Student: The target is an ABM domain-containing protein from Multifurca ochricompacta, possibly just one domain of it.

Target sequence: MADKTFEIAFWSASEEYYKDPSTAAAAFNYAVTRKGVSTLFHGTQAEETKLGLFVERVGCAVAWDSHQDYQKFVLNDHGEHTKLRELLAPTRGGTSVEKVHGTFTTDPYPALQAPVTEFAFVKVKSEADVEKVETALNNVVALAGDPTSPLLAAATGSLIDQPTTLLLAVGWSSIEAHKEAIKGGTALDSIHRLVTLQVYHFYLNQVKREGEGTADNRSAL

The starting design is a 66-residue minibinder: MRAREVSAFFDDDEDYFVFLKLEDGRYILLVNKAEDENGGIKSLSNAEKSDEKLYTKEEMEEYLKR

Structure prediction before any mutation:
């Protein structure tokens, strides 16, 4: 069974992007029509530093039909990957891109469609503890099913290239709602010492397949 | 107050550094130390000031040369 692969990425935004986030539209309208892409979400990746500075980056989540489809696009595209990189170039303020590839065992789309999407990368310190951490993450997913829960949705999975790094996606109404929800502790407190936790918030919008222009995007390339 | 990430790198000790450009045009340097519980992580939420200095663009560029 081929699992969908989610490419989760973010990078430093250019001055042009800060002034006008639609700078990214051409790139993502092109990307969504590429062979092997089922859908994608893009927008800003946002963090607040301990100093109270609010920092925004460009961010996306791309749903590939399979990891092999992603790999073919990057390694053997003979032009399409290059064109996408050129279309993305106006959005970049630096040279590096942070990127991971993950799979979900539960449906991530409600979390991706929320006003705020949290991605948590949960690196388990010892392989012996992976099942305990997985159980804790599944409990978070179960909490999201409660209509009184501040979590709008949740899904869990793992990173492809780092199999002991687990993946959690959570939908929130705002970053502040997340902060308020965890003031008294979290379902993850029992596994805190077992993991290194990286949390990122994204403001994502799903791209419609009706691309700009009139180019035929139904080609089987 | 908003800030813009303009450069991010790891040093020889695997500490994660990032320069942020402030709205006034000055820069601050943040670090996630590799020896911390969350060290070496490419996250700004855990980063602390590397020092108390506010850098000019020229000082930041000089810093990046080492």
């Amino acid at each position: 069974m081929a699992d969908k692969t989610f490419e989760i990425a973010f990078w430093s935004a250019s001055e042009e992007y800060y002034k006008d986030p639609s700078t990214a539209a051409a790139a993502f309208n092109y990307a969504v029509t590429r062979k092997g892409v089922s859908t994608l979400f893009h927008g800003t990746q946002a963090e607040e530093t301990k100093l109270g500075l609010f920092v925004e980056r460009v961010g996306c989540a791309v749903a590939w039909d399979s990891h092999q489809d992603y790999q073919k696009f990057v390694l053997n595209d003979h032009g399409e990957h290059t064109k996408l990189r050129e279309l993305l170039a106006p959005t970049r303020g630096g040279t590096s891109v942070e990127k991971v590839h993950g799979t979900f065992t539960t449906d991530p789309y409600p979390a991706l469609q929320a006003p705020v999407t949290e991605f948590a990368f949960v690196k388990v310190k010892s392989e012996a503890d992976v099942e305990k951490v997985e159980t804790a993450l599944n409990n978070v997913v179960a909490l999201a099913g409660d209509p009184t829960s501040p979590l709008l949705a949740a899904a869990t999975g793992s990173l492809i290239d780092q199999p002991t790094t687990l993946l959690l996606a959570v939908g929130w109404s705002s970053i502040e709602a997340h902060k308020e929800a965890i003031k008294g502790g979290t379902a993850l407190d029992s596994i805190h010492r077992l993991v290194t936790l990286q949390v990122y918030h994204f403001y994502l919008n799903q791209v419609k397949r009706e691309g700009e222009g009139t180019a035929d995007n139904r080609s089987a390339l | 107050m908003r800030a813009r990430e303009v450069s991010a790198f790891f040093d020889d000790d695997e500490d994660y550094f990032v320069f942020l450009k402030l709205e006034d045009g000055r820069y601050i340097l943040l670090v996630n130390k590799a020896e911390d519980e969350n060290g070496g992580i490419k996250s700004l939420s855990n980063a602390e000031k590397s020092d108390e200095k506010l850098y000019t663009k020229e000082e930041m560029e000089e810093y990046l040369k080492r």

Where does it sit?

Tutor: Mainly against the target's strands. Binder M1 and A3 form backbone hydrogen bonds with target F54, binder L20, L22 and L30 rest on target V55, L53 and T49, and a binder loop reaches target E98 and Q198. Every structure and binding effect discussed here is computed rather than measured. We'll call the best design so far the template.

Student: Binder loop residue L44 lies against target E47, V55 and R57, with a backbone hydrogen bond to E47. Give me a call on L44->F: keep, cut, or indifferent?

Tutor: Cut; predicted binding worsens sharply. The variant has no reliable placement on the target. Perhaps a rigid ring is too bulky for the space leucine fills.

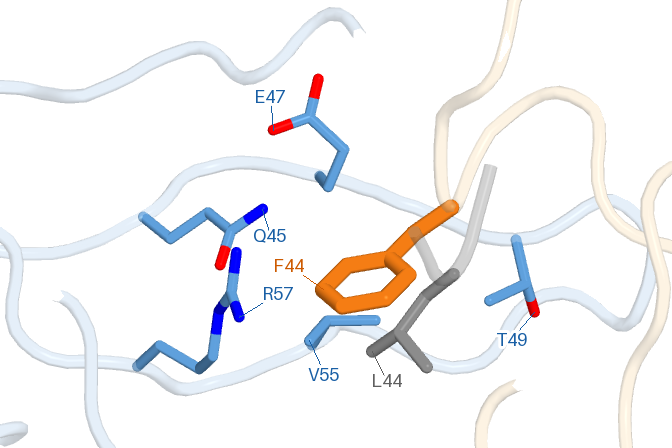
L44->F beside target E47, V55 and R57, with the old side chain gray, the new one orange and target residues blue. The close-ups each come from a single predicted structure, whose polar contacts are dashed; the text follows the consensus of the predictions, so the two can differ.

Student: In the same loop, I41 touches target T196 and Q198. Any binding benefit from I41->L?

Tutor: Yes, a predicted benefit, and this becomes the template. L41 keeps the Q198 contact, while binder A3, R4 and K42 gain contacts with target Y18, S14 and R57, respectively. Moving the side chain's branch away from the backbone may let the binder settle better.

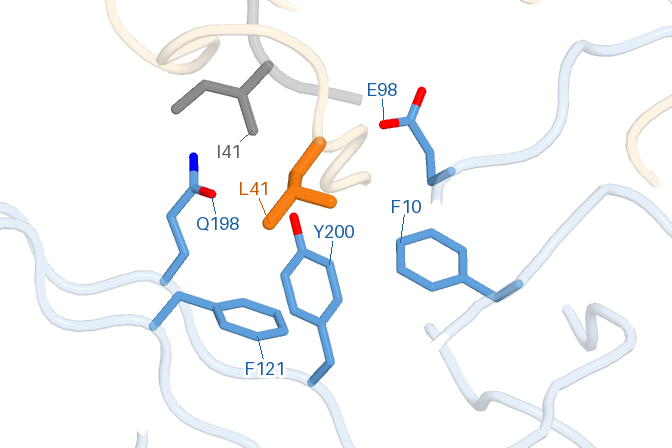
I41->L near target E98, Q198 and Y200, with the old binder laid onto the new pose.

Student: Binder K42 forms a salt bridge with target E98 and hydrogen bonds with S96 and R57. Does K42->I help or hurt?

Tutor: It hurts predicted binding badly. The binder shifts, and I42 lies against target T196 and Q198, pairing its backbone with L197 and V199. Those gains apparently cannot repay the loss of lysine's polar bonds and of binder A3 and R4 contacts with target Y18.

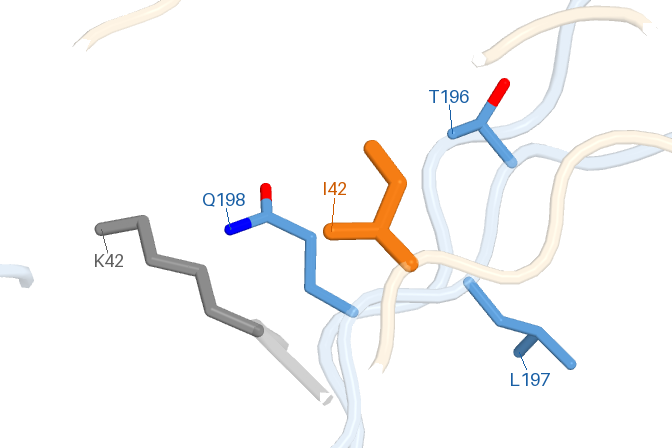
K42->I near target T196, L197 and Q198, with the old binder laid onto the new pose.

Student: Binder L41 touches target Q198, and L44 touches E47 and V55. If you tried L41->V with L44->V, what would you anticipate?

Tutor: A steep predicted decline, with no dependable bound arrangement. Valine may be too short to reach leucine's partners, though either substitution could be responsible.

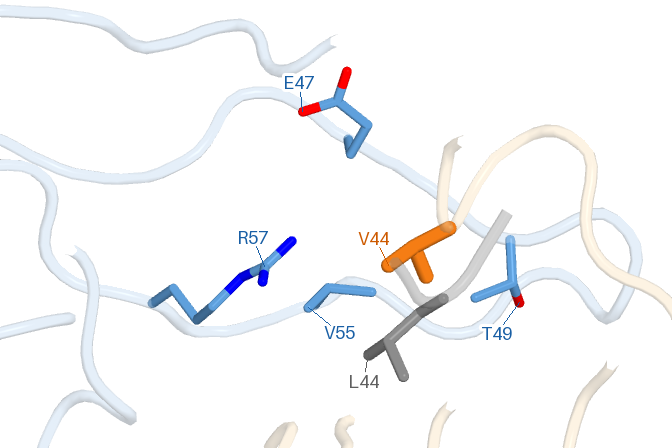
L44->V among target E47, T49, V55 and R57.

Student: R4, on the binder's first strand, pairs with target E15 and touches S14 and Y18. How does R4->L, plus L44->Y beside target V55, compare with the template in affinity?

Tutor: It is predicted to fall far short, and its placement is uncertain. Losing a salt bridge and crowding position 44 are both plausible causes.

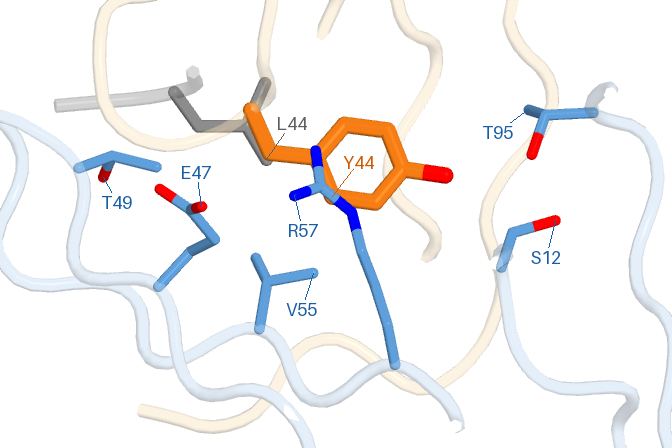
L44->Y near target E47, V55 and R57, with the variant laid onto the earlier pose.

Student: Binder E5, also on the first strand, touches target S12 and forms a salt bridge with R57. Does E5->I, with L41->Y beside target Q198, weaken or strengthen the association?

Tutor: It weakens the modelled association. In a shifted pose, I5 meets target V55 and R57, and Y41 reaches I182, L197 and V199. The added packing may not offset the lost salt bridge and the backbone hydrogen bonds to target R57 and E47 that also disappear.

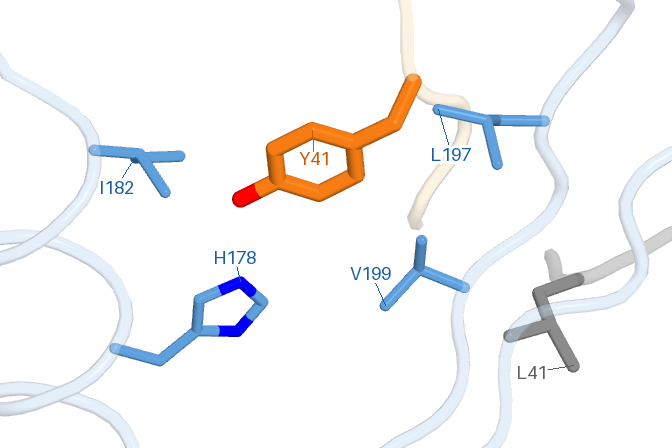
L41->Y near target I182, L197 and V199, with the old binder laid onto the new pose.

Student: Binder R2 rests on target Y18 and pairs with E56, while binder D36 has no steady partner. Both are in loops. Keep or cut R2->H with D36->E?

Tutor: Cut; computed binding is much worse, and no convincing pose emerges. The likelier cause is histidine, which is shorter than arginine and mostly uncharged, but the substitutions aren't separated.

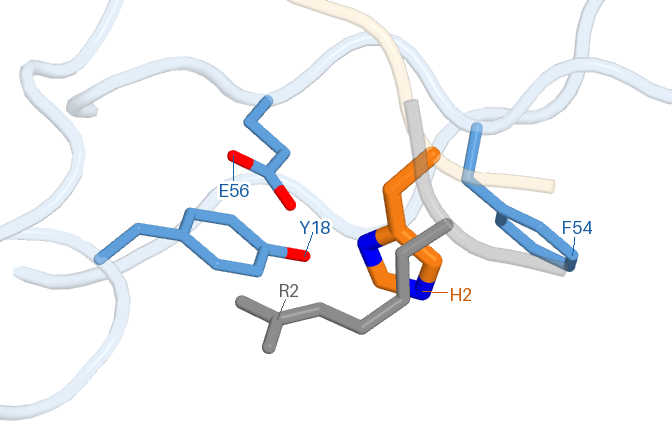
R2->H beside target Y18, F54 and E56.

Student: Binder L41 contacts target Q198, and loop residue K49 contacts target L51. Any benefit from L41->P with K49->V?

Tutor: None. The pair is a predicted liability. V49 still meets L51, but P41 only grazes target E98, Q198 and Y200. Proline probably supplies less packing and may constrain the loop awkwardly.

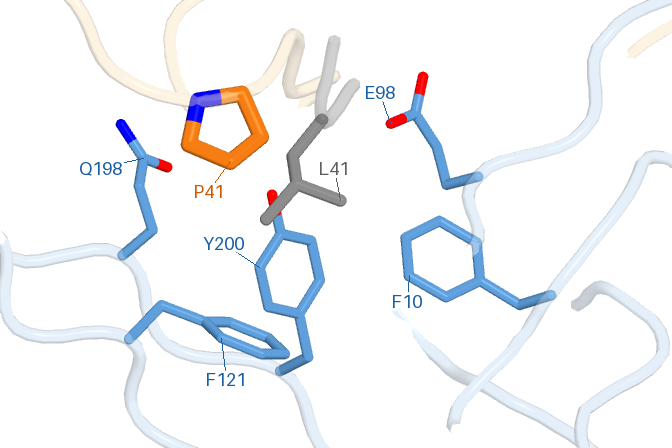
L41->P near target E98, Q198 and Y200.

Student: Binder E5 and K42 have salt bridges to target R57 and E98, while loop residue G40 has no lasting contact. Do E5->F, G40->W and K42->I together help or hurt?

Tutor: They help predicted binding, and all three enter the template. The pose shifts, with F5 against target R57 and S96. W40 spreads over target L188, D189, H192, V195 and L197, and its backbone bonds to L197, while the I42 backbone bonds to L197 and V199.

K42->I alone is very unfavorable, so context matters. Tryptophan may anchor the loop arrangement that isoleucine encourages, although no single substitution can take the credit.

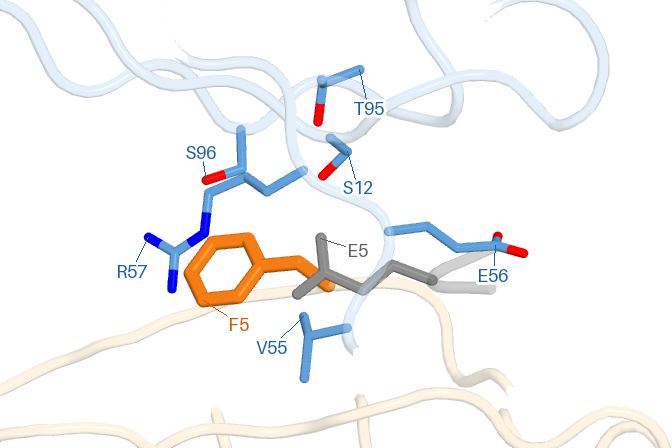
E5->F among target S12, V55, R57 and S96.

Student: Binder R2 now pairs with target E15 and E56 and touches Y18, but sits near the like charge of K19. What would you anticipate from R2->G?

Tutor: A decline in predicted binding. Glycine merely brushes target F54 and E56. Arginine's salt bridges and packing seem to outweigh any repulsion from K19.

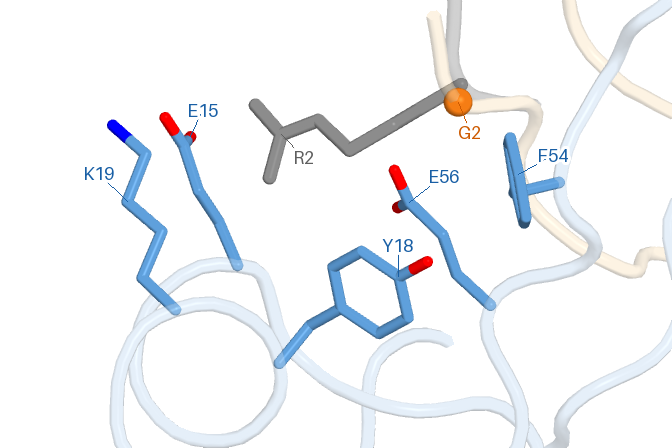
R2->G near target E15, Y18, K19 and E56.

Student: Binder F5 lies on target R57 and S96, and L44 on E47 and V55. How does F5->M with L44->I compare with the template?

Tutor: It falls far short in computed affinity. M5 contacts target V55 and R57, I44 keeps leucine's partners, and binder L22 loses target L53. Such modest changes hardly explain the size of the drop, though side-chain shape may matter at either position.

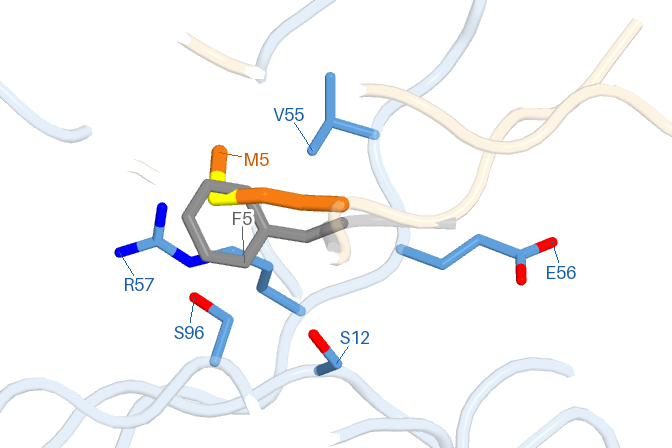
F5->M among target S12, V55, R57 and S96.

Student: Take R2->Q, F5->Y and K49->G, where the old residues meet target E15 and E56, R57 and S96, and L51, respectively. Does this variant weaken or strengthen the association?

Tutor: It greatly weakens the predicted association, leaving no trustworthy pose. Removing arginine's charge and lysine's packing could both contribute, so tyrosine cannot be judged by itself.

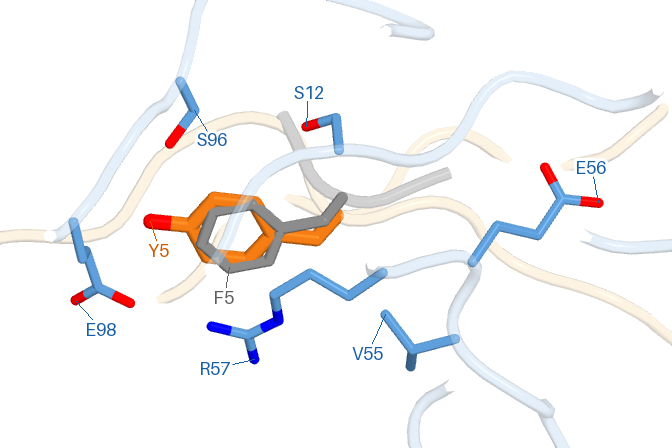
F5->Y near target R57, S96 and E98, with the variant laid onto the earlier pose.

Student: Then give me a call on F5->L alone, replacing the ring against target R57 and S96.

Tutor: Cut; modelled binding worsens greatly. L5 keeps the backbone hydrogen bond to target S12 and touches V55 and R57, but binder R2 loses its salt bridge to target E15. Hydrophobicity alone seems insufficient here. A broad ring may suit the flat charged end of R57 better.

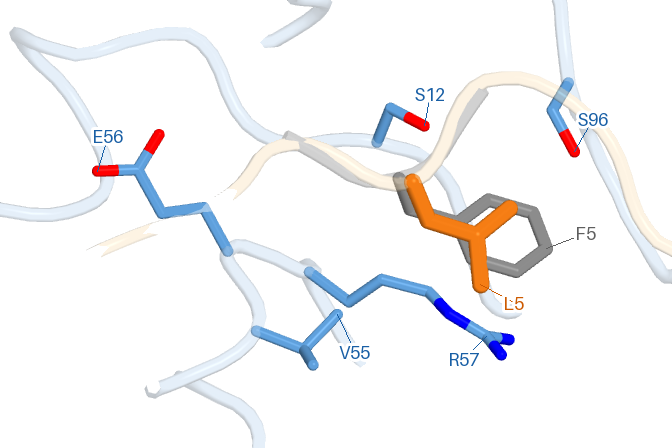
F5->L among target S12, V55, R57 and S96.

Student: Binder loop residue S45 only skims target E47 through K50. Any benefit from S45->Y?

Tutor: None; it is expected to weaken binding. Y45 reaches target K179, while binder R2 again loses its bridge to target E15. A new contact in one place may come at the cost of fit elsewhere.

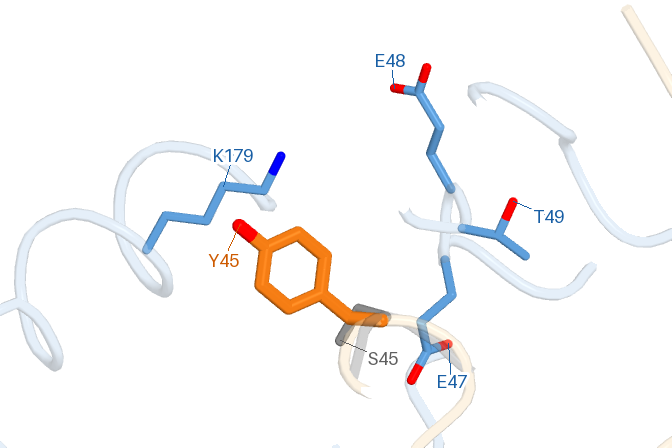
S45->Y near target E47, E48, T49 and K179.

Student: Binder R4 now hydrogen-bonds to the backbone of target G93, and L44 still covers E47 and V55. Does R4->F with L44->G help or hurt?

Tutor: It hurts severely in the prediction, and the binder cannot be placed with confidence. Phenylalanine's side chain cannot donate that bond, and glycine has nothing to pack with, so either loss could matter.

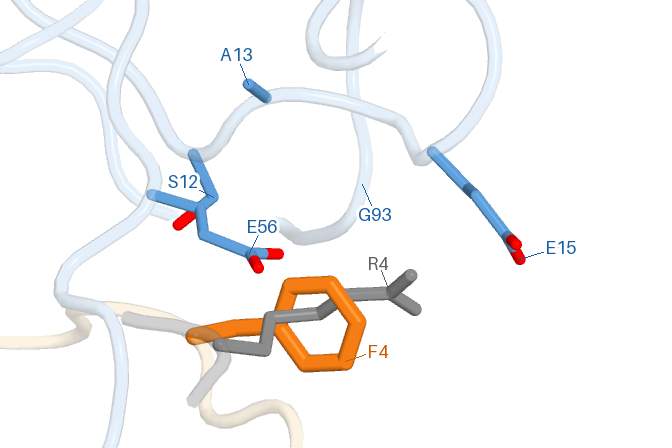
R4->F near target A13, E15 and G93.

Student: L30, on the binder's third strand, touches target T49. What would you anticipate from L30->F combined with F5->L at the R57 and S96 contact?

Tutor: A large predicted decline. F30 adds target L51 and L53 to its partners, but binder K49 loses L51, and L5 packs only against R57. The extra ring apparently cannot compensate for the one removed at position 5.

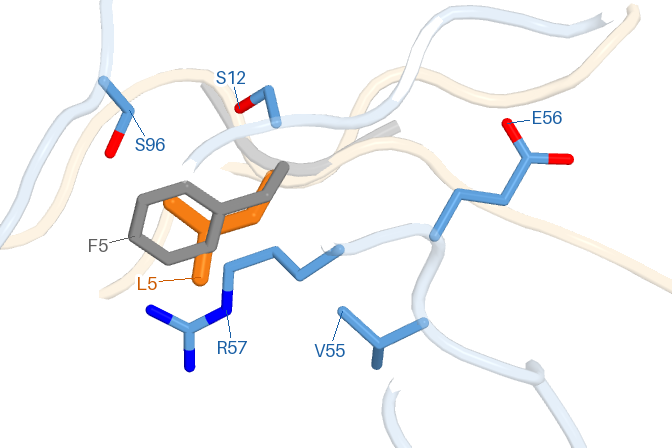
F5->L beside target S12, R57 and S96.

Student: Binder F5 rests on target R57 and S96, and L41 now on L197. How does F5->W with L41->I compare with the template?

Tutor: It outperforms the template in predicted affinity, and both substitutions are kept. W5 lies across target V55 and R57 and retains the backbone bond to S12, while I41 only brushes L197 and V199. The larger ring is a plausible reason, but its effect isn't isolated.

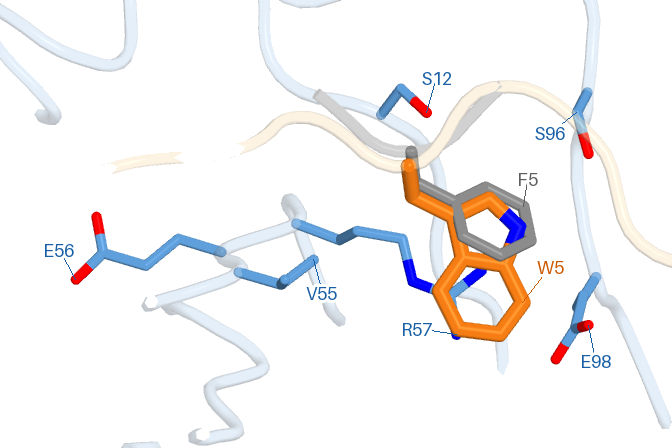
F5->W among target S12, V55, R57 and S96.

Student: Which design is best overall?

Tutor: That variant: MRARWVSAFFDDDEDYFVFLKLEDGRYILLVNKAEDENGWIISLSNAEKSDEKLYTKEEMEEYLKR

It differs from the start by E5->W, G40->W and K42->I, with position 41 back to isoleucine. Its predicted binding is far better than the starting design's, and its interface is modelled with confidence.

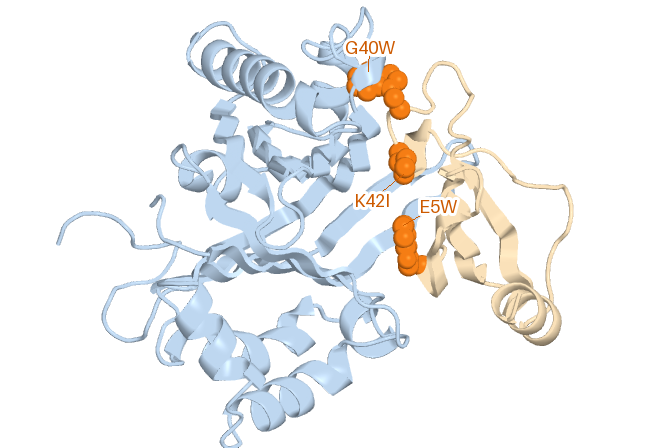
The final complex, with the target pale blue, the binder pale orange and side chains that differ from the start as orange spheres.

Student: So what does this target want from a binder?

Tutor: The predictions favor backbone pairing in two places: binder M1 and A3 with target F54, and binder W40 and I42 with the target strand carrying L197 and V199. They favor phenylalanine or tryptophan at binder position 5, against target R57, and tryptophan at 40, against the patch around target L188 and H192. Isoleucine at 42 is favored only in the company of those rings.

They also favor retaining binder R2 and R4 near the acidic target residues E15 and E56, and leucine at 44 against target E47 and V55. Position 41 takes leucine or isoleucine, depending on context. Binder L20, L22 and L30 supply further packing on target V55, L53 and T49.

The predictions argue against leucine in place of the ring at 5, phenylalanine at 44, glycine at 2, tyrosine at 45 and K42->I by itself. Every other replacement of L44 also fares poorly, though always alongside another substitution.